Mutating an antibody Fv against 4a-hydroxytetrahydrobiopterin dehydratase

One lysine stood out on the target, 4a-hydroxytetrahydrobiopterin dehydratase: it sat near the end of a helix, where loops from both chains of our antibody Fv converged. The structures and outcomes that follow were all computed, and none was checked by experiment.

The target sequence was: MPGATKLTTQQVATMIASRTPKWTQVGAAEKISRNFKFRNFNEAFGFMTRVALYAEKADHHPNWYNVYNKVDVELSTHDAGGVTEKDFSLAEKMDKIAETMGQ

The starting Fv was: VH: QVQLVQSGAEVKKPGASVKVSCKASGYTFTDYKMHWVRQAPGQGLEWMGYIKPKSGSTKYNEKFRGKATMTSDTSASTAYMELSSLRSDDTAVYYCARFNFMIMGLDYWGQGTTVTVSS VL: DIVMTQSPSTLSASVGDRVTITCKASQDIFDFLAWYQQKPGKAPKLLISDADKLASGVPSRFSGSGSGTEFTLTISSLQPDDFATYFCQQNYLDPWTFGQGTKLEIK

Co-folded model of the target and the binder:
């Protein structure tokens, strides 16, 4: 059942601690979120473009908001009604991409 | 356990068509894209495209547009690829392979179907 | 199309050797790179994804590295079971493309 099962509140907390410690749980396993800040718009948009290629291959897209150098991200799986493994896989990819960009 | 079982070898004459099947088991068929890859004798691997079984939507490598037609039957957990207007340079082993989006790789492959086109 | 060029085309090595296979992309593909192993008459097998992530069940002697345009597959201590052809593959942009392959032969 990879990627489709809603995680419990405790499972989300555990996965944050072990896999994506810069992310925050929103609600009772409703979403995970992280706000990214880059040096300028070009780097923020470059981040979003790199993430978009992964998201499209995964058929799983973030809910995000960009103003200038800021990208505010929320992840959840609509069909599951909350956070799943899909959200953590994408969050890990976002973290890795941001890290290569000095974030 | 995940398994992809393809239909048997085919010998065809130029101008004919062939339909290769790929039956999936051990996972939810509609959750993963199914890709097709060919390998001509003594050659490397060539990506042909994929189908999303849930929606039936497809993406083709432009090289194979008009040559290959990918379909699926979700009730049978089976993907198909039909090759039309066969020529001798269509002789190859054709593989189906499941794309695992969580690891970004083709993690399970069928055993391959040899299609031989000769006059 | 993104061209993937492997070197060497053929590599002869002895059991226990450390071997390295290089893959170059014709443009930046970041870390959208996988490595596959193929033995004669068999389907390819996923070894590495995302340039450096070892696939489930793959021995730890295999490792991948690189980003951007240059990538390597390393086998730290070659075993008899590693005699095969190795392919890199980019999944950054359509059409996905494979390298031409590196045949690893045992001396």
């Amino acid at each position: 059942m990879p990627g489709a099962t809603k995680l419990t509140t405790q499972q989300v907390a555990t996965m944050i601690a072990s896999r994506t410690p810069k992310w925050t749980q929103v609600g009772a396993a409703e979403k995970i979120s992280r706000n990214f800040k880059f040096r300028n718009f070009n780097e923020a948009f470059g981040f979003m473009t790199r993430v978009a290629l992964y998201a499209e291959k995964a058929d799983h897209h973030p809910n995000w908001y960009n103003v200038y150098n800021k990208v505010d991200v929320e992840l959840s799986t609509h069909d599951a009604g909350g956070v799943t493994e899909k959200d953590f896989s994408l969050a890990e990819k976002m973290d890795k991409i941001a890290e290569t960009m000095g974030q | 356990q995940v398994q992809l079982v393809q239909s048997g070898a085919e010998v065809k004459k130029p101008g004919a068509s062939v339909k290769v099947s790929c039956k999936a088991s051990g996972y939810t068929f509609t959750d993963y894209k199914m890709h097709w890859v060919r390998q001509a004798p003594g050659q490397g691997l060539e990506w042909m495209g994929y189908i999303k079984p849930k929606s039936g939507s497809t993406k083709y490598n432009e090289k194979f547009r008009g040559k290959a037609t990918m379909t699926s039957d979700t009730s049978a957990s089976t993907a198909y690829m039909e090759l039309s207007s066969l020529r001798s340079d269509d002789t190859a082993v054709y593989y189906c392979a499941r794309f695992n989006f969580m690891i970004m790789g083709l993690d399970y492959w069928g055993q391959g179907t040899t299609v031989t086109v000769s006059s | 199309d993104i061209v993937m060029t492997q070197s060497p085309s053929t590599l002869s090595a002895s059991v226990g050797d450390r071997v390295t296979i290089t893959c170059k992309a014709s443009q930046d593909i970041f870390d959208f790179l996988a490595w596959y192993q193929q033995k004669p008459g068999k389907a390819p097998k996923l070894l590495i994804s995302d340039a450096d992530k070892l696939a489930s069940g793959v021995p730890s002697r295999f490792s991948g590295s690189g980003s951007g345009t240059e990538f390597t597959l390393t086998i730290s201590s070659l075993q008899p079971d590693d005699f095969a052809t190795y392919f890199c593959q980019q999944n950054y942009l359509d059409p996905w493309t494979f390298g031409q392959g590196t045949k690893l032969e045992i001396k």

Numbering ran sequentially along each chain, without an antibody numbering scheme. That lysine was target Lys57, flanked by Leu53, Tyr54, Glu56 and Ala58 in its helix and by Asp59 in the loop beyond. The target also presented a helical stretch carrying Lys86, Lys93, Lys96 and Ile97, and an N-terminal tail. Each variant was compared with the best design so far, which I call the parent sequence.

1. Per the model, binding after heavy-chain Phe99→Tyr + light-chain Tyr92→Ala moved downward relative to the parent sequence. Phe99, in CDR-H3, had rested against target Lys57, while Tyr92, in CDR-L3, had covered target Leu53 and hydrogen-bonded to Lys57 through its own backbone. The variant gave no reliable structure, so either the added hydroxyl or the lost ring could have been responsible.

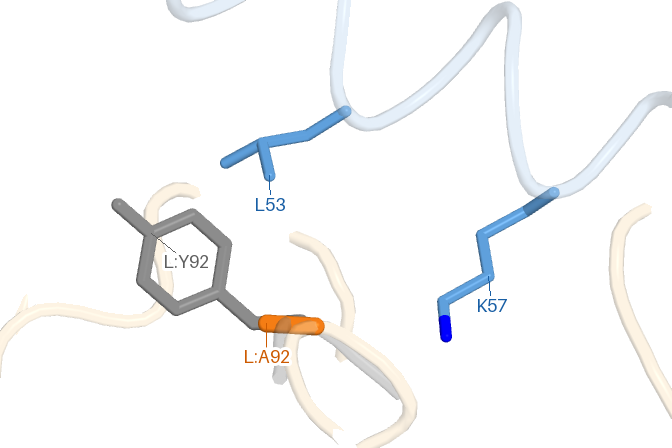
Light-chain Tyr92→Ala beside target Leu53 and Lys57, with the old side chain gray, the new one orange and target residues blue. Here and below, any dashes link polar atoms that lie close in one sampled model; the text counts only contacts that most of the models share.

2. The heavy-chain Phe101→Val variant was a weaker predicted binder than the parent sequence. This CDR-H3 phenylalanine had lain against target Ala58 and Lys86, its backbone hydrogen-bonded to target Tyr54. A β-branched valine may have suited the loop poorly, but the modelled complex was too uncertain to tell.

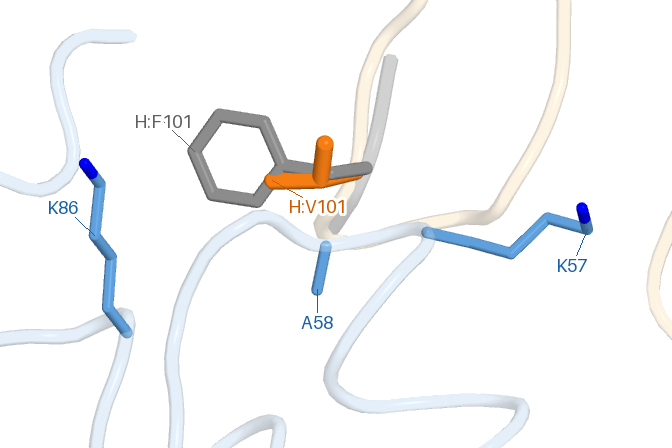
Heavy-chain Phe101→Val with target Lys57, Ala58 and Lys86.

3. Following heavy-chain Lys33→Arg + Phe101→Ser, the Fv was predicted to bind more strongly. In CDR-H1, Lys33 had hydrogen-bonded to the backbone of target Lys57. Arginine, with its broad guanidinium group, instead bonded to the backbone of target Glu56, lay along Lys57 and formed a salt bridge with Asp59. Ser101 still touched target Ala58 but gave up Tyr54 and Lys86. This comparison could not apportion the credit, and both mutations were carried forward.

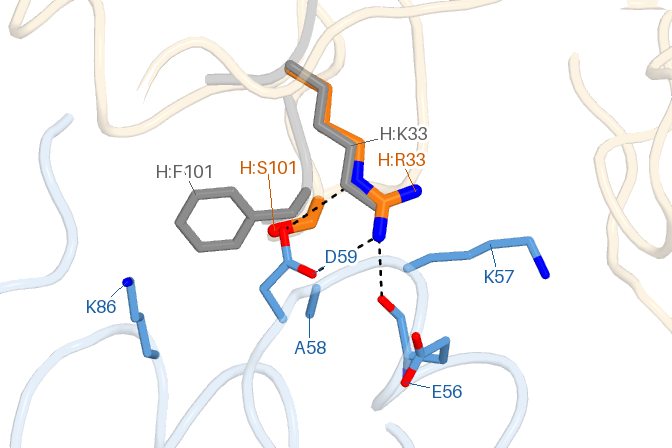
Heavy-chain Lys33→Arg + Phe101→Ser with target Glu56, Lys57, Ala58, Asp59 and Lys86.

4. My reading of the prediction was that heavy-chain Arg33→Asp weakened binding greatly. No dependable complex emerged, but a short acidic side chain would presumably have lost arginine's hold on the target backbone and repelled target Asp59.

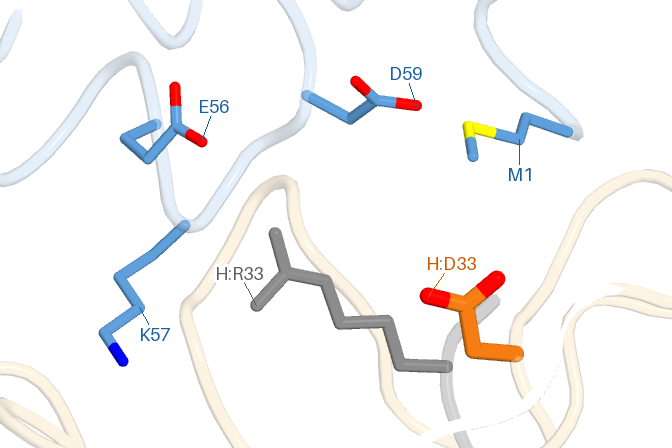
Heavy-chain Arg33→Asp with target Glu56, Lys57 and Asp59.

5. The computed verdict on heavy-chain Tyr32→Lys was that binding worsened. This CDR-H1 tyrosine had only grazed target Pro2, and the variant could not be placed with confidence, so the contacts did not explain the loss.

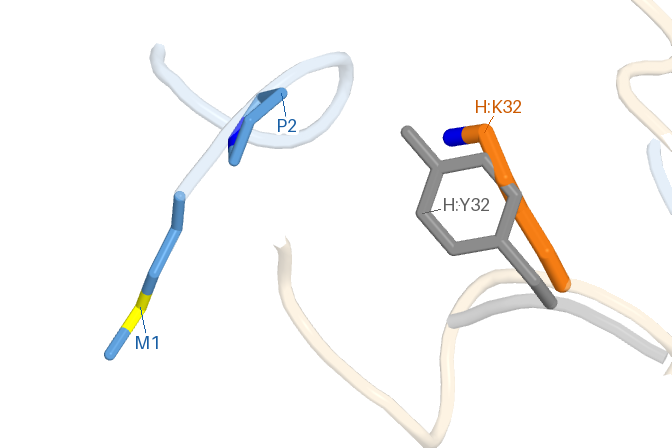
Heavy-chain Tyr32→Lys with target Met1 and Pro2.

6. Heavy-chain Thr28→Asp + light-chain Asp31→Lys yielded a looser binder in the model. Thr28, in CDR-H1, had made no lasting contact, whereas Asp31, in CDR-L1, had hydrogen-bonded to target Tyr54 and paired with target Lys93 and Lys96. Putting a positive charge beside those lysines was the likelier cause, although the mutations came together and the resulting structure was uncertain.

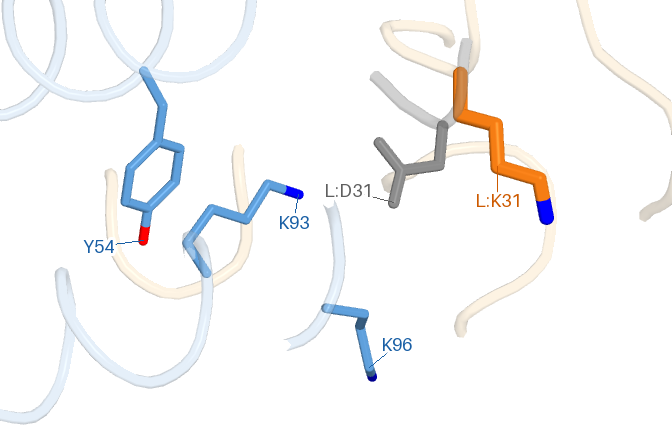
Light-chain Asp31→Lys with target Tyr54, Lys93 and Lys96.

7. After heavy-chain Tyr32→Phe + light-chain Phe30→Arg, modelled binding moved sharply downward. The first mutation removed a hydroxyl from a residue that scarcely reached target Pro2. The second put a cation where a CDR-L1 ring had leaned on target Arg50. Repulsion between the arginines was plausible, but there was no trustworthy structure, and neither mutation was tried alone.

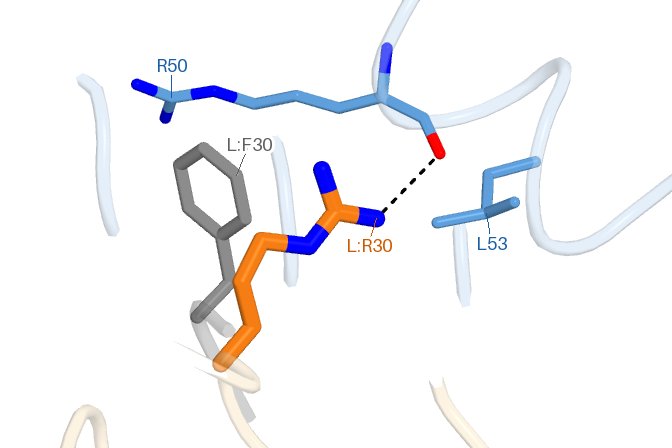
Light-chain Phe30→Arg with target Arg50 and Leu53.

8. The heavy-chain Asp31→Trp variant, set against the parent sequence, was a stronger predicted binder. The CDR-H1 aspartate had merely brushed target Pro2 and Gly3, while tryptophan spread across the tail from Met1 through Ala4. Its broad indole probably gave that tail a surface to settle on. Elsewhere, heavy-chain Met102 gained contact with target Lys86, and light-chain Trp96 lost contact with target Lys57. Trp31 joined the parent sequence.

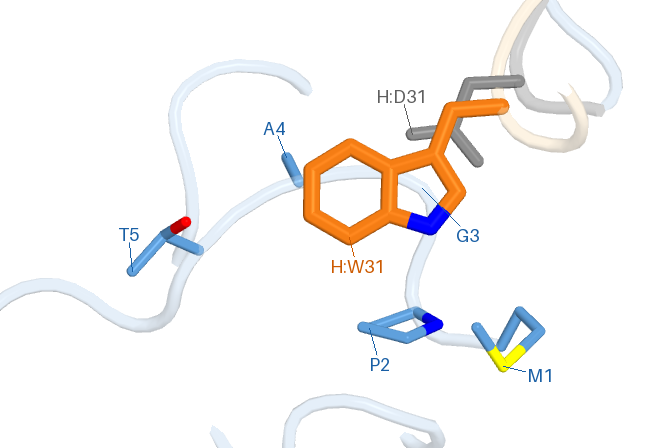
Heavy-chain Asp31→Trp with target Met1 through Thr5.

9. Following light-chain Phe32→Glu, the Fv was expected to bind more strongly. The CDR-L1 ring had sat against target Leu53, Tyr54 and Lys57; glutamate instead formed salt bridges with target Lys57 and Lys93. Its neighbours adjusted: light-chain Asn91 gained a hydrogen bond to Lys57 as light-chain Tyr92 lost its own, and light-chain Asp50 let go of Lys93. A polar partner apparently suited these lysines better than a ring did, and Glu32 was kept.

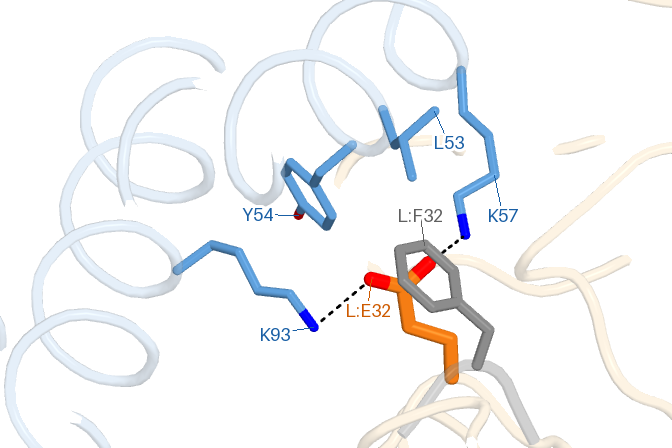
Light-chain Phe32→Glu with target Leu53, Tyr54, Lys57 and Lys93.

10. Going by the model, heavy-chain Met102→Tyr left binding about unchanged. Either side chain at this CDR-H3 position rested on target Glu85 and Lys86. A backbone hydrogen bond to target Ser89 disappeared, while changes elsewhere included a new salt bridge from light-chain Asp28 to target Arg50. Gains and losses may have cancelled, and methionine stayed.

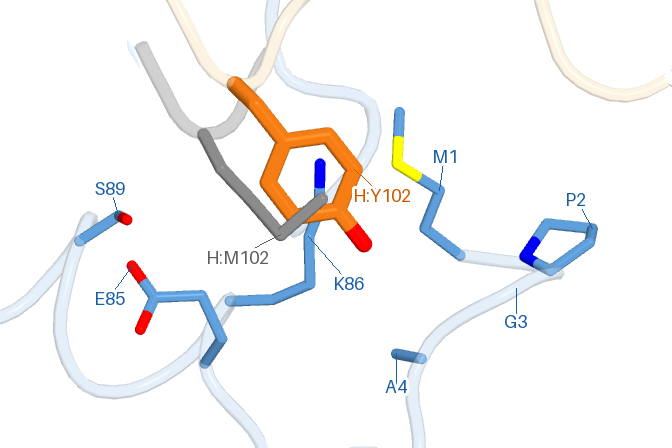
Heavy-chain Met102→Tyr with the target's N-terminal residues, Glu85, Lys86 and Ser89.

11. The computed verdict on light-chain Phe30→Leu was that binding improved. Phenylalanine had contacted target Arg50, whereas leucine nestled against target Ile97, plausibly a better match between aliphatic side chains. Across the interface, heavy-chain Trp31 shifted toward target Met1 and away from Ala4, and heavy-chain Tyr32 settled on target Pro2. Leu30 was carried forward.

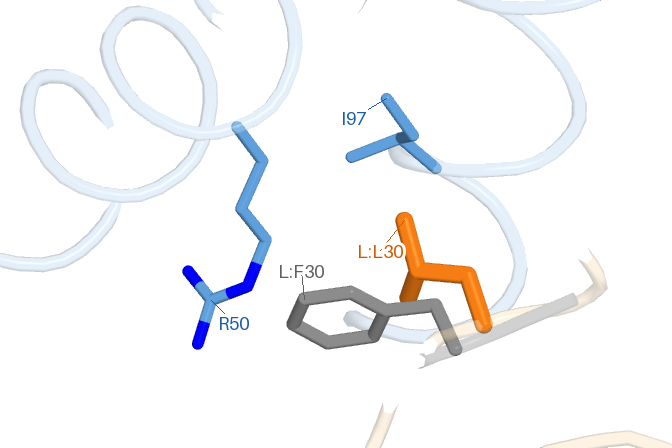
Light-chain Phe30→Leu with target Arg50 and Ile97.

12. Heavy-chain Trp31→Val yielded a looser predicted binder. Valine still reached target Met1 but no longer covered Pro2, and new packing of light-chain Asn91 and Trp96 against target Lys57 did not compensate. The tail seemed to need a large surface as well as a hydrophobic one.

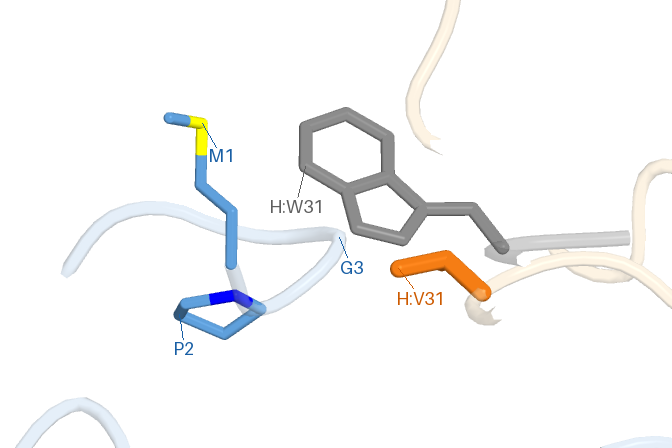
Heavy-chain Trp31→Val with target Met1, Pro2 and Gly3.

13. Per the model, binding after heavy-chain Trp31→Met + Arg33→Asp fell far below that of the parent sequence. Methionine retained only target Met1, and Asp33 made no stable contact where arginine had engaged target Glu56, Lys57 and Asp59. Heavy-chain Lys52, in CDR-H2, also lost its salt bridge to Asp59. Since Asp33 alone had been very costly in variant 4, it probably accounted for much of the drop; methionine's share remained unknown.

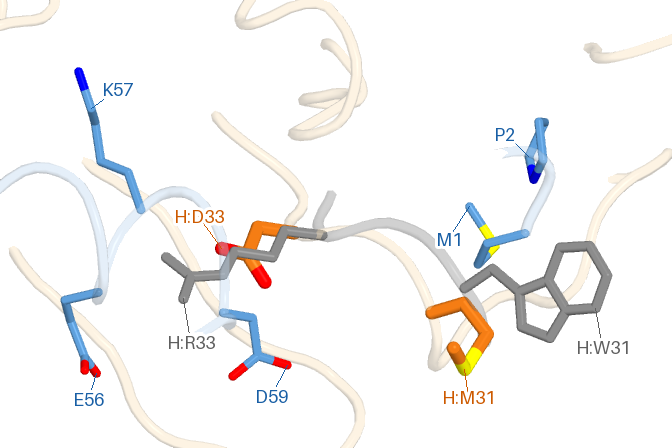
Heavy-chain Trp31→Met + Arg33→Asp with target Met1, Pro2, Glu56, Lys57 and Asp59.

14. The light-chain Lys53→Ser variant was, by prediction, roughly equivalent to the parent sequence. This CDR-L2 lysine had stood near the like charge of target Lys96. Serine removed that pairing but found no partner of its own, and the outcome suggested that any repulsion had been mild. The lysine remained.

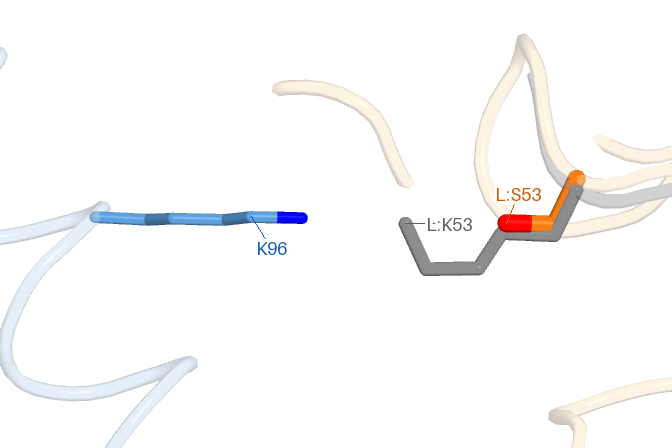
Light-chain Lys53→Ser with target Lys96.

15. Following heavy-chain Arg33→Lys, the Fv bound more weakly in the model. Lysine returned to its hydrogen bond with the backbone of target Lys57, giving up the target's Glu56 backbone and the Asp59 salt bridge. This reversal isolated one mutation from variant 3 and supported arginine's own contribution. Because the charge was conserved, the guanidinium's reach and hydrogen-bonding geometry probably made the difference.

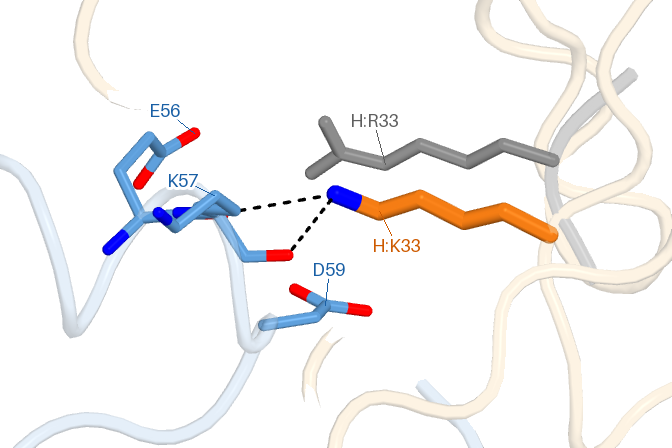
Heavy-chain Arg33→Lys with target Glu56, Lys57 and Asp59.

16. As I read the prediction, light-chain Glu32→Gln left binding essentially unchanged. Glutamine replaced the salt bridges to target Lys57 and Lys93 with a hydrogen bond to Lys57, while light-chain Asp50 paired with Lys93 again. A neutral polar group thus seemed sufficient, perhaps because a nearby acid could take over. The parent sequence kept glutamate.

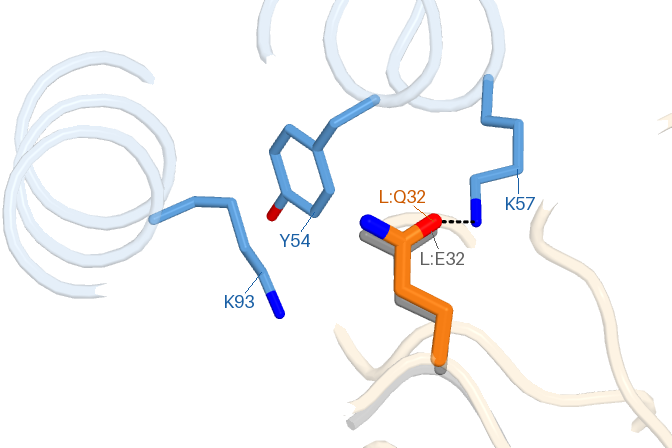
Light-chain Glu32→Gln with target Tyr54, Lys57 and Lys93.

The best design overall was variant 11, which carried heavy-chain Asp31→Trp + Lys33→Arg + Phe101→Ser and light-chain Phe30→Leu + Phe32→Glu. It was predicted to bind far better than the starting Fv, with a confidently modelled interface.

Its sequence was: VH: QVQLVQSGAEVKKPGASVKVSCKASGYTFTWYRMHWVRQAPGQGLEWMGYIKPKSGSTKYNEKFRGKATMTSDTSASTAYMELSSLRSDDTAVYYCARFNSMIMGLDYWGQGTTVTVSS VL: DIVMTQSPSTLSASVGDRVTITCKASQDILDELAWYQQKPGKAPKLLISDADKLASGVPSRFSGSGSGTEFTLTISSLQPDDFATYFCQQNYLDPWTFGQGTKLEIK

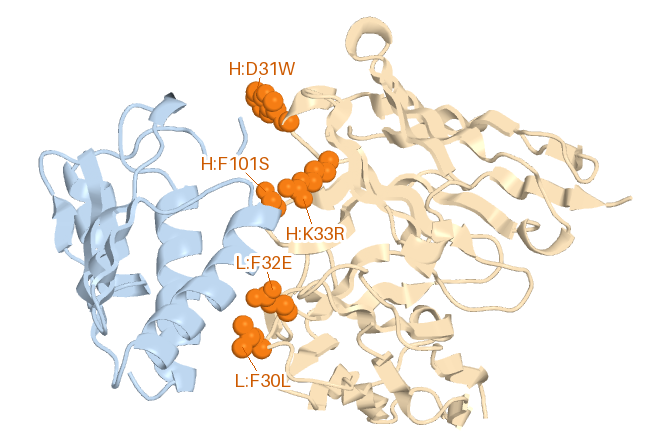
The whole final complex, with the target pale blue, the binder pale orange and side chains that differ from the start as orange spheres.

So what did this target want from a binder? On the heavy chain, the predictions favored arginine at position 33, engaging target Glu56, Lys57 and Asp59, and a broad aromatic side chain at 31 to support the target's tail. On the light chain, they favored a polar partner for target Lys57 at 32, either glutamate or glutamine, and an aliphatic side chain at 30 against target Ile97.

Around these, the modelled interface retained light-chain Asp31 opposite target Lys93 and Lys96, light-chain Asn91 at target Lys57, and light-chain Tyr92 on target Leu53. Heavy-chain Lys52 paired with target Asp59, and heavy-chain Met102 and Met104 supplied packing. Heavy-chain Ser101 was accommodated, though its own benefit was never established.

The predictions argued most clearly against an acid at heavy-chain 33, and also against lysine at heavy-chain 32 or 33 and valine at heavy-chain 31 or 101. More tentatively, since the evidence came from paired mutations, they disfavored positive charge at light-chain 30 and 31, where the antibody faced the target's own arginine and lysines.